Mutating a helical minibinder against a YlbF family regulator

The surface covered by this minibinder ran across several helices and a connecting loop of a YlbF family regulator from Vallitalea, mixing aromatic and aliphatic side chains with polar and charged ones.

The target sequence, possibly one domain of the protein: MDYIEETKLFVDKIKHLKEYNDYLNCKNVIESNPQLQQEIVEYKKKSFNIHSEYGDGSFECYENMLRLNEEYNETIEKTEVKEFLNAENKLSRIIEAIYNCIAECLNFNISFIE

The 76-residue starting binder: SEKEKELEEVKKRMKRVRKAHDVFKAAFQEALAKGELTPEEVKLSKAHLDLLAQFYDNNLERFVELMSEIREEEAQ

Co-folded model of the target and the binder:
């Protein structure tokens, strides 16, 4: 079995999804505005790193995320940014579901990484 | 409640995805420093790290949403 070729055939099906094409269109709009793209990158970096001080899922993590969203409100409330973040979220949820399905069906013991 | 159960599952996923991201990043940086990666492998590794970071962000967004909803319900 050619695992790579079978995977490419499956990925071609993903590329026909509305969610994939929406993501590409929204991404192109953001990439045409380098300053806005930079602001989104900084927002995502800050969002991802909040846990380093407070721990994932803590109340402090929640409070600091609210403050971050207030700080970046003008950026994240722009129509093209909302559309991009929403499209990105929808596509990435599909990808995450696929990863989880693979792990569950194969019964990989990923939790040993604890 | 259903929201509190979902909140605990989201917290668990955040921790799991963070750990997977950090483990992969450390392995990637070590392999990169040793010159063990082709340019294509570097590109694919960075894409994988970006996906893991995005999986974390999705759960963080849901975490904030659930926390806000639960706090609003408790205030009423």
């Amino acid at each position: 079995m050619d695992y790579i070729e079978e995977t490419k055939l499956f990925v071609d099906k993903i590329k026909h999804l509305k969610e994939y094409n929406d993501y590409l269109n929204c991404k192109n709009v953001i990439e045409s505005n380098p300053q806005l793209q930079q602001e989104i990158v900084e927002y995502k970096k800050k969002s991802f790193n909040i846990h380093s001080e407070y721990g994932d899922g803590s109340f402090e993590c929640y409070e600091n995320m609210l403050r971050l969203n207030e700080e970046y409100n003008e950026t994240i409330e722009k129509t093209e940014v909302k559309e991009f973040l929403n499209a990105e979220n929808k596509l990435s949820r599909i990808i995450e579901a696929i990863y989880n399905c693979i792990a569950e069906c194969l019964n990989f013991n990923i939790s040993f990484i604890e | 409640s259903e929201k509190e159960k979902e909140l605990e599952e989201v917290k668990k996923r955040m921790k799991r995805v963070r750990k997977a991201h950090d483990v992969f990043k450390a392995a990637f940086q070590e392999a990169l420093a040793k010159g063990e990666l082709t340019p294509e492998e570097v590109k694919l590794s960075k894409a994988h790290l970006d996906l893991l970071a995005q999986f974390y962000d999705n759960n963080l967004e849901r975490f904030v949403e659930l926390m806000s909803e639960i706090r609003e319900e408790e205030a009423q």

All structures and outcomes here were computed, and none was confirmed by experiment. Each round mutated the best design so far, called the baseline, and was judged against it.

In round 1, grafting Q54H+F63H onto the starting design greatly loosened its predicted grip. On the binder's second helix, Gln54 had hydrogen bonded to target Lys44 and touched Glu88 and Ser92, while binder Phe63 had rested against target Gly57 and Tyr62. The variant could not be placed reliably, so its contacts were unknown, and neither histidine could be blamed alone.

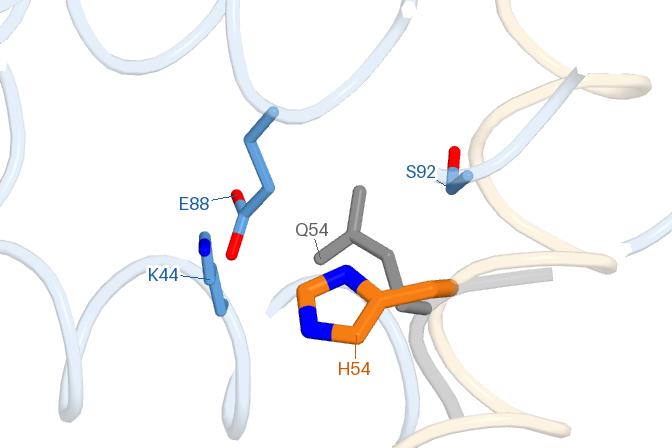
Q54H beside target Lys44, Glu88 and Ser92, with the old side chain gray, the new one orange and target residues blue. In every panel, a dashed line is a polar contact in that particular model; the discussion ignores those that don't recur across predictions.

Round 2 made the change L60Y+M67E, and predicted binding declined sharply. Binder Leu60 had sat against target Ser47 and Met65, and binder Met67 against target Phe59 and Tyr62. No trustworthy bound arrangement emerged. Crowding by the tyrosine or a charge beside the aromatic rings could have been responsible.

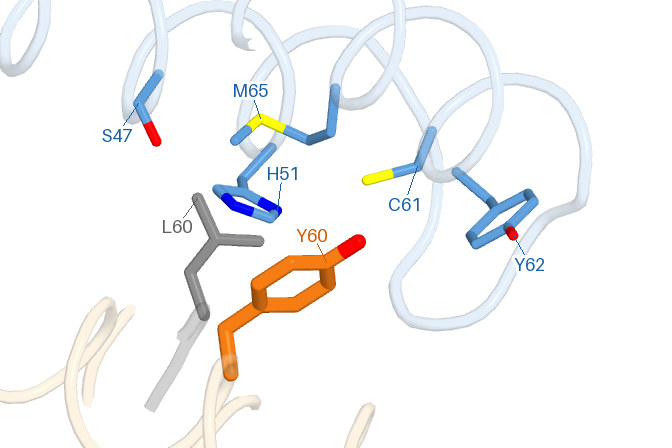
L60Y among target Ser47, His51, Cys61, Tyr62 and Met65.

In round 3's F63I variant, predicted recognition was poorer than in the baseline. The binder's placement was again uncertain, but a flat ring plausibly fitted against target Gly57 and Tyr62 better than a shorter, branched side chain.

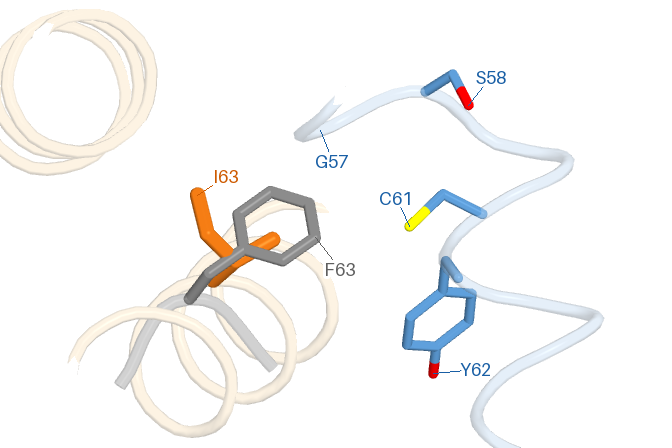
F63I near target Gly57, Ser58, Cys61 and Tyr62.

Introduced in round 4, N59H improved predicted affinity and joined the baseline. Histidine kept the asparagine's hydrogen bond to target Glu96, and its ring may have been a better partner for that carboxylate. Contacts also appeared between binder Met14 and target Asp56, binder Phe55 and target Ser92, and binder Asn58 and target Asn89, suggesting a closer overall fit.

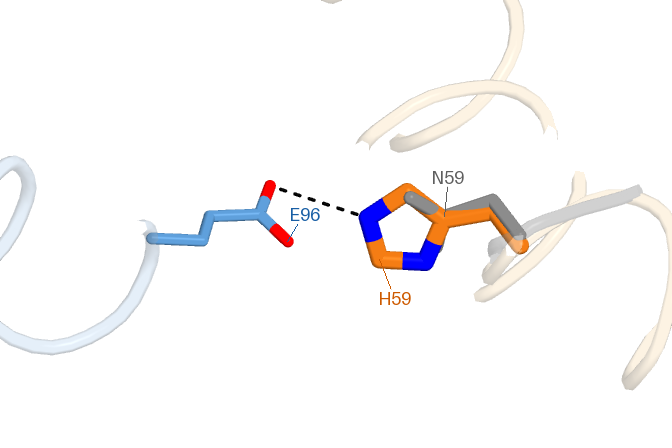
N59H beside target Glu96.

Grafting F55I onto this baseline in round 5 loosened its modelled grip. The phenylalanine, on the second helix, had spanned target Ser92, Ile95, Glu96 and Tyr99, whereas isoleucine reached only Glu96. A side chain branching so near the backbone probably had the wrong shape for this helical face.

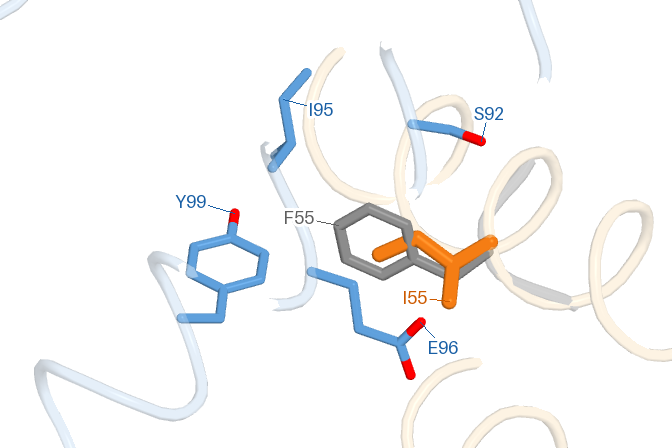
F55I with target Ser92, Ile95, Glu96 and Tyr99.

Round 6 brought R71M, with essentially no change in predicted binding, and the baseline stayed. Arginine, late in the second helix, had lain against target Phe59 and Tyr62. Methionine kept only Phe59, while binder Arg18 gained a hydrogen bond to target His51. The positive charge at position 71 seemed dispensable.

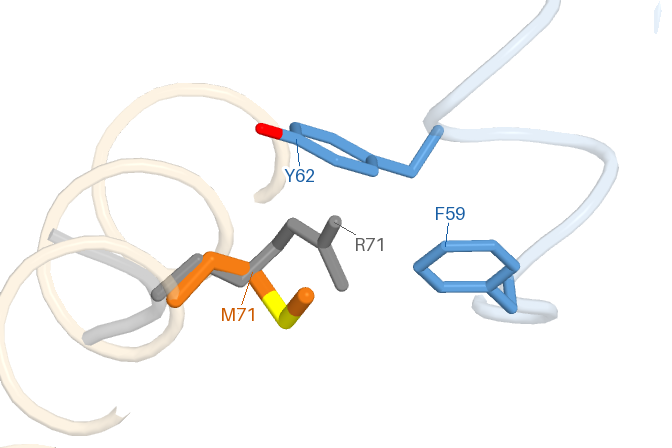
R71M next to target Phe59 and Tyr62.

In round 7's L60I+R71M variant, computed recognition fell below the baseline. Binder Ile60 kept target Met65 but traded Ser47 for His51, and binder Met71 touched both target Phe59 and Tyr62. Binder Phe63 also met target His51, while binder Ala53 left target Phe48. Since R71M alone had been neutral, the altered branching at position 60 was the likelier cause.

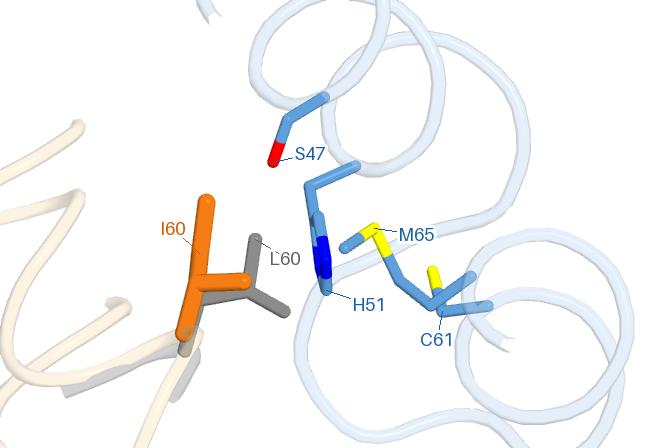
L60I among target Ser47, His51, Cys61 and Met65.

Introduced into the first helix in round 8, M14H compromised predicted affinity. Histidine touched target Asp56 as methionine had, but binder Arg18 lost its salt bridge and packing with that aspartate, and binder Phe63 lost target Cys61. The stiffer ring may have disturbed the neighbouring charge pair.

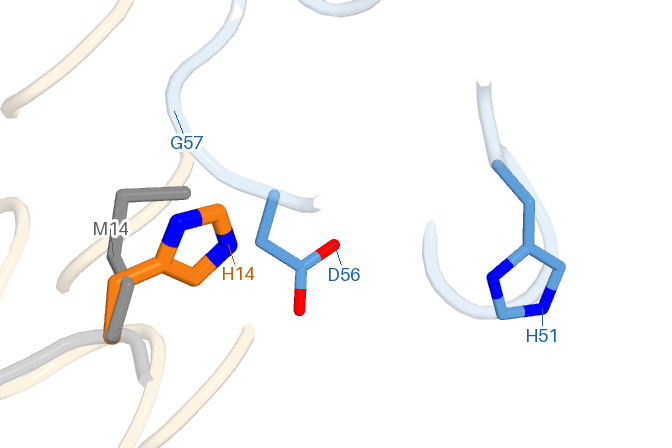
M14H near target His51, Asp56 and Gly57.

Adding K15R+H21D in round 9 weakened the expected grip. On the first helix, binder Lys15 had touched target Asp56 and binder His21 had touched target Phe48. Both replacements only grazed those partners, although binder Arg18 gained a hydrogen bond to target His51. A short carboxylate is generally a poor match for a phenyl ring, but either mutation could have contributed.

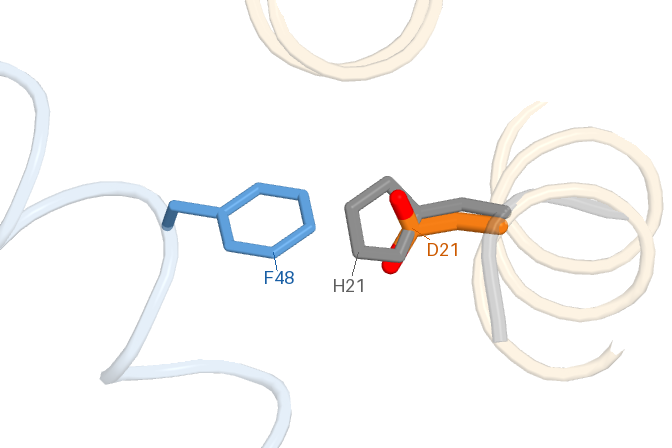
H21D beside target Phe48.

Round 10 tried Y56Q+F63Y, and predicted binding declined. Binder Tyr56 had contacted target Phe48 and hydrogen bonded to Asp56; glutamine kept Phe48 but bonded to target His51 instead. Binder Tyr63 added hydrogen bonds to the backbone of target Gly57 and Ser58 while losing Cys61. Elsewhere, binder Arg18 bonded to the target's His51 backbone and binder Leu60 left target Ser47. The new polar contacts apparently did not repay the losses.

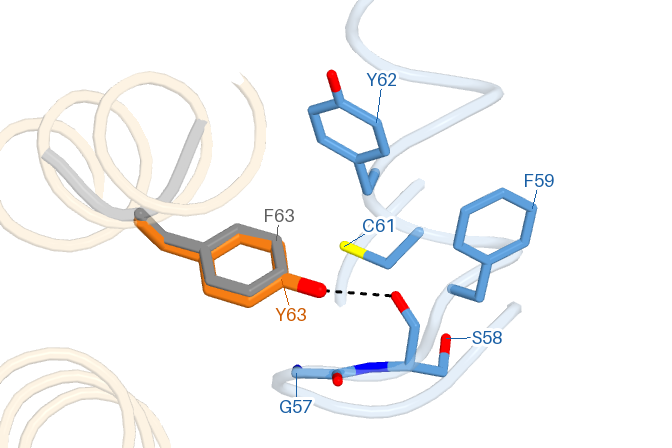
F63Y with target Gly57, Ser58, Phe59, Cys61 and Tyr62.

In round 11's D57L+E61S variant, predicted recognition improved, and both mutations were carried forward. Binder Asp57, on the second helix, had hardly reached target Lys44, Ser47 and Phe48, whereas leucine settled against them all. Binder Ser61 gave up the glutamate's hydrogen bond to target Asn89. The new nonpolar packing was an appealing explanation, though the pair also removed negative charge and neither mutation was tested alone.

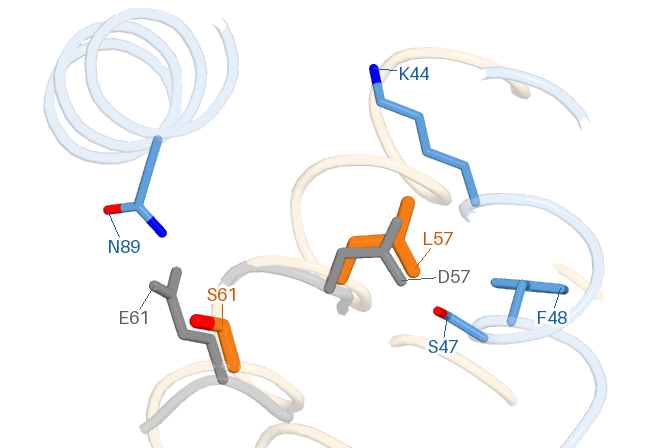
D57L+E61S with target Lys44, Ser47, Phe48 and Asn89.

Introduced in round 12, D50E+R71E roughly conserved computed affinity and was not kept. Neither acid at binder position 50 had a lasting target contact. Binder Glu71 lost target Phe59 but touched and hydrogen bonded to Tyr62, so even charge reversal seemed tolerable there.

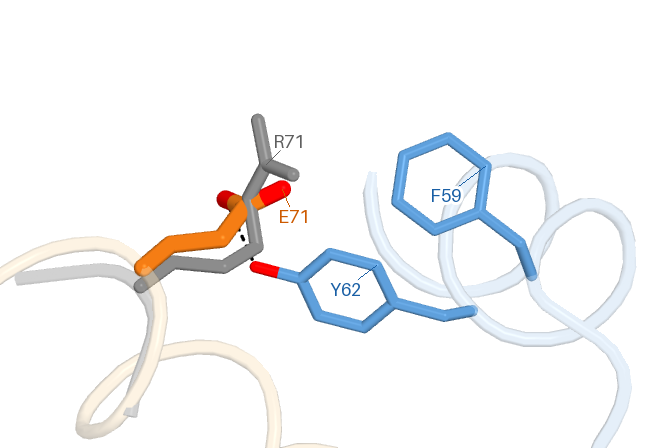
R71E next to target Phe59 and Tyr62.

Grafting M14R+R18D onto the baseline in round 13 loosened its predicted hold. Binder Arg14 formed a salt bridge with target Asp56, where methionine had simply packed. Binder Asp18 bonded to target His51, giving up the arginine's salt bridge to Asp56 and hydrogen bond to the Phe48 backbone. Binder Tyr56 also lost target Asp56. Relocating the arginine apparently could not rebuild the surrounding network.

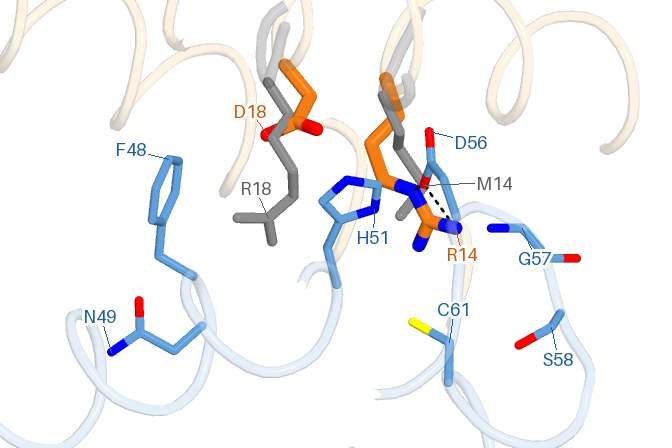
M14R+R18D near target residues including Phe48, His51 and Asp56.

Round 14 made the change F55L+R71V, and modelled binding stayed about level, leaving the baseline in place. Binder Leu55 kept target Ser92 and Glu96 but lost Ile95 and Tyr99, and binder Val71 scarcely reached target Phe59 and Tyr62. Binder Asn58 lost its hydrogen bonds to target Asn89 and Ser92, resting against the serine instead. Leucine's retention of Ser92 might explain why it fared better than isoleucine, although the backgrounds differed.

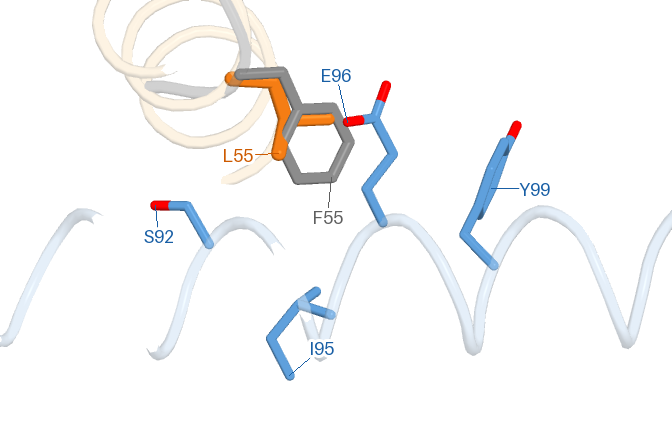
F55L with target Ser92, Ile95, Glu96 and Tyr99.

In round 15's K15N variant, predicted recognition about equalled the baseline, which was retained. The lysine's packing against target Asp56 gave way to a hydrogen bond with that residue's backbone, seemingly an even trade.

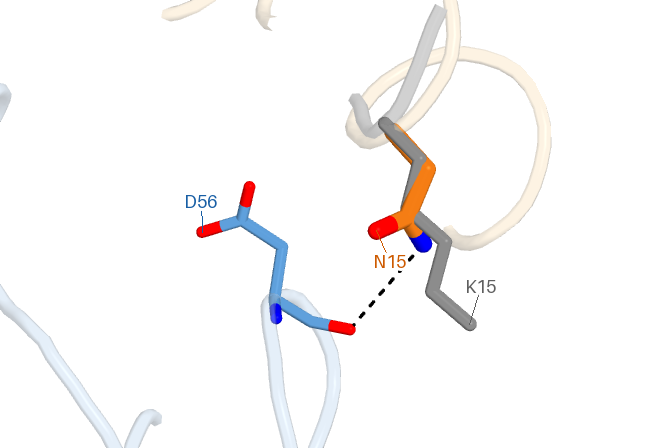
K15N beside target Asp56.

Introduced in round 16, L57F+L60A compromised expected affinity. Binder Phe57 kept target Lys44 and Ser47 but exchanged Phe48 for Tyr43. Binder Ala60 touched target His51 in place of Ser47 and Met65. Contacts shifted elsewhere too, with gains at target His51 and Ser52 and losses at Phe48 and Tyr99. Enlarging one leucine while shrinking the other may have changed how the helix sat.

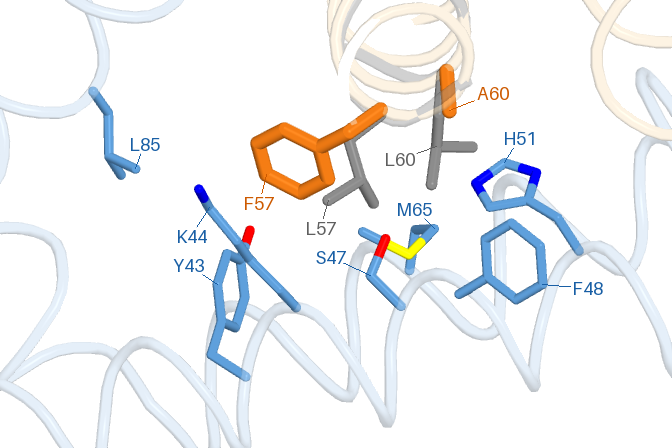
L57F+L60A among target residues including Tyr43, Lys44, Ser47, Phe48, His51 and Met65.

Adding H21Y in round 17 left the predicted grip about unchanged, and it was not adopted. Tyrosine leaned on target Phe48 just as histidine had, suggesting that either ring served.

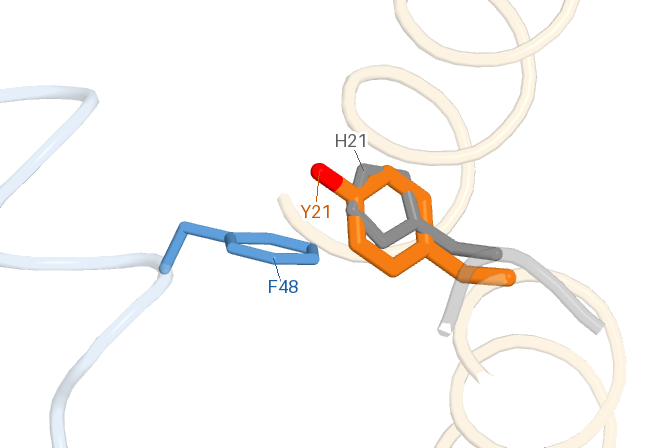
H21Y beside target Phe48.

Round 18 brought N58T+S68K, and predicted binding improved, so both were kept. Binder Thr58 preserved the hydrogen bonds to target Asn89 and Ser92 and extended its packing from Asn89 to Ser92 and Arg93. Binder Lys68 stayed against target Tyr62 without the serine's hydrogen bond, while binder Leu51 lost target Ile95 and Tyr99. Threonine's methyl group or lysine's long chain may have helped, but their effects were not separated.

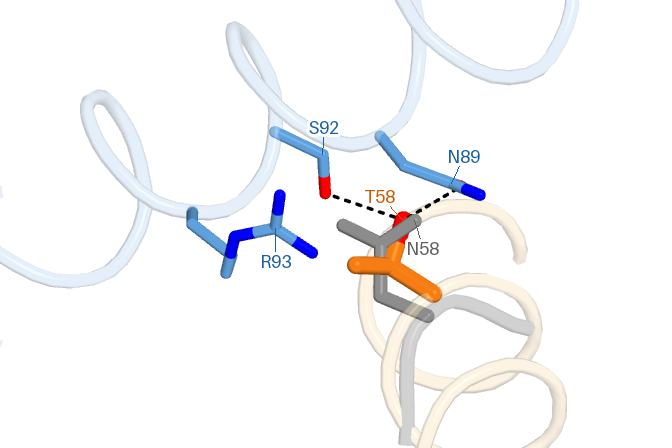
N58T with target Asn89, Ser92 and Arg93.

The best design overall carried D57L+N58T+H59's parent mutation N59H, along with E61S+S68K, all on the second helix. It was predicted to bind far better than the start, with a confidently modelled interface in which binder Ser61 now hydrogen bonded to target Asn89.

Its sequence: SEKEKELEEVKKRMKRVRKAHDVFKAAFQEALAKGELTPEEVKLSKAHLDLLAQFYLTHLSRFVELMKEIREEEAQ

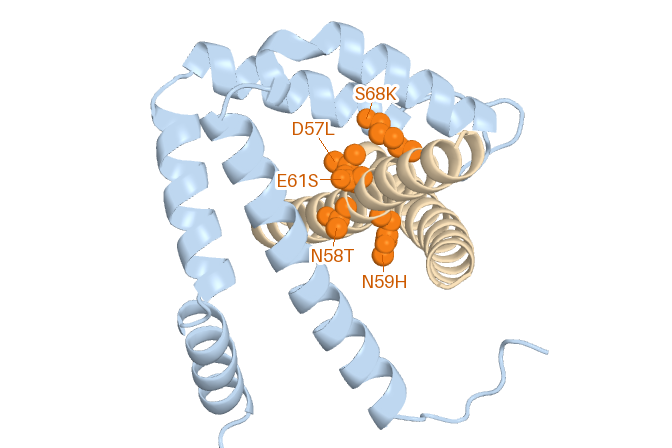
The whole final complex, with the target pale blue, the binder pale orange and side chains that differ from the start as orange spheres.

The predictions favored a second helix with a closely fitted nonpolar face: binder Leu57 against target Lys44, Ser47 and Phe48, binder Leu60 against target Ser47 and Met65, and binder Phe63, Val64 and Met67 around target Tyr62. Beside it, they favored small hydroxyl residues at binder positions 58 and 61 facing target Asn89, and histidine at 59 facing target Glu96. Of the kept mutations, only N59H showed its benefit alone. Around target Asp56 and Phe48, the preferred arrangement retained binder Met14, Arg18 and Tyr56, with a ring at position 21.

Binder position 71 was permissive, 15 accepted asparagine, and 55 suited phenylalanine or, in one paired test, leucine. The predictions argued against isoleucine at 55, histidine at 14 and moving the arginine from 18 to 14. Every variant that replaced binder Leu60 or Phe63 was also predicted to bind worse, even when it gained hydrogen bonds.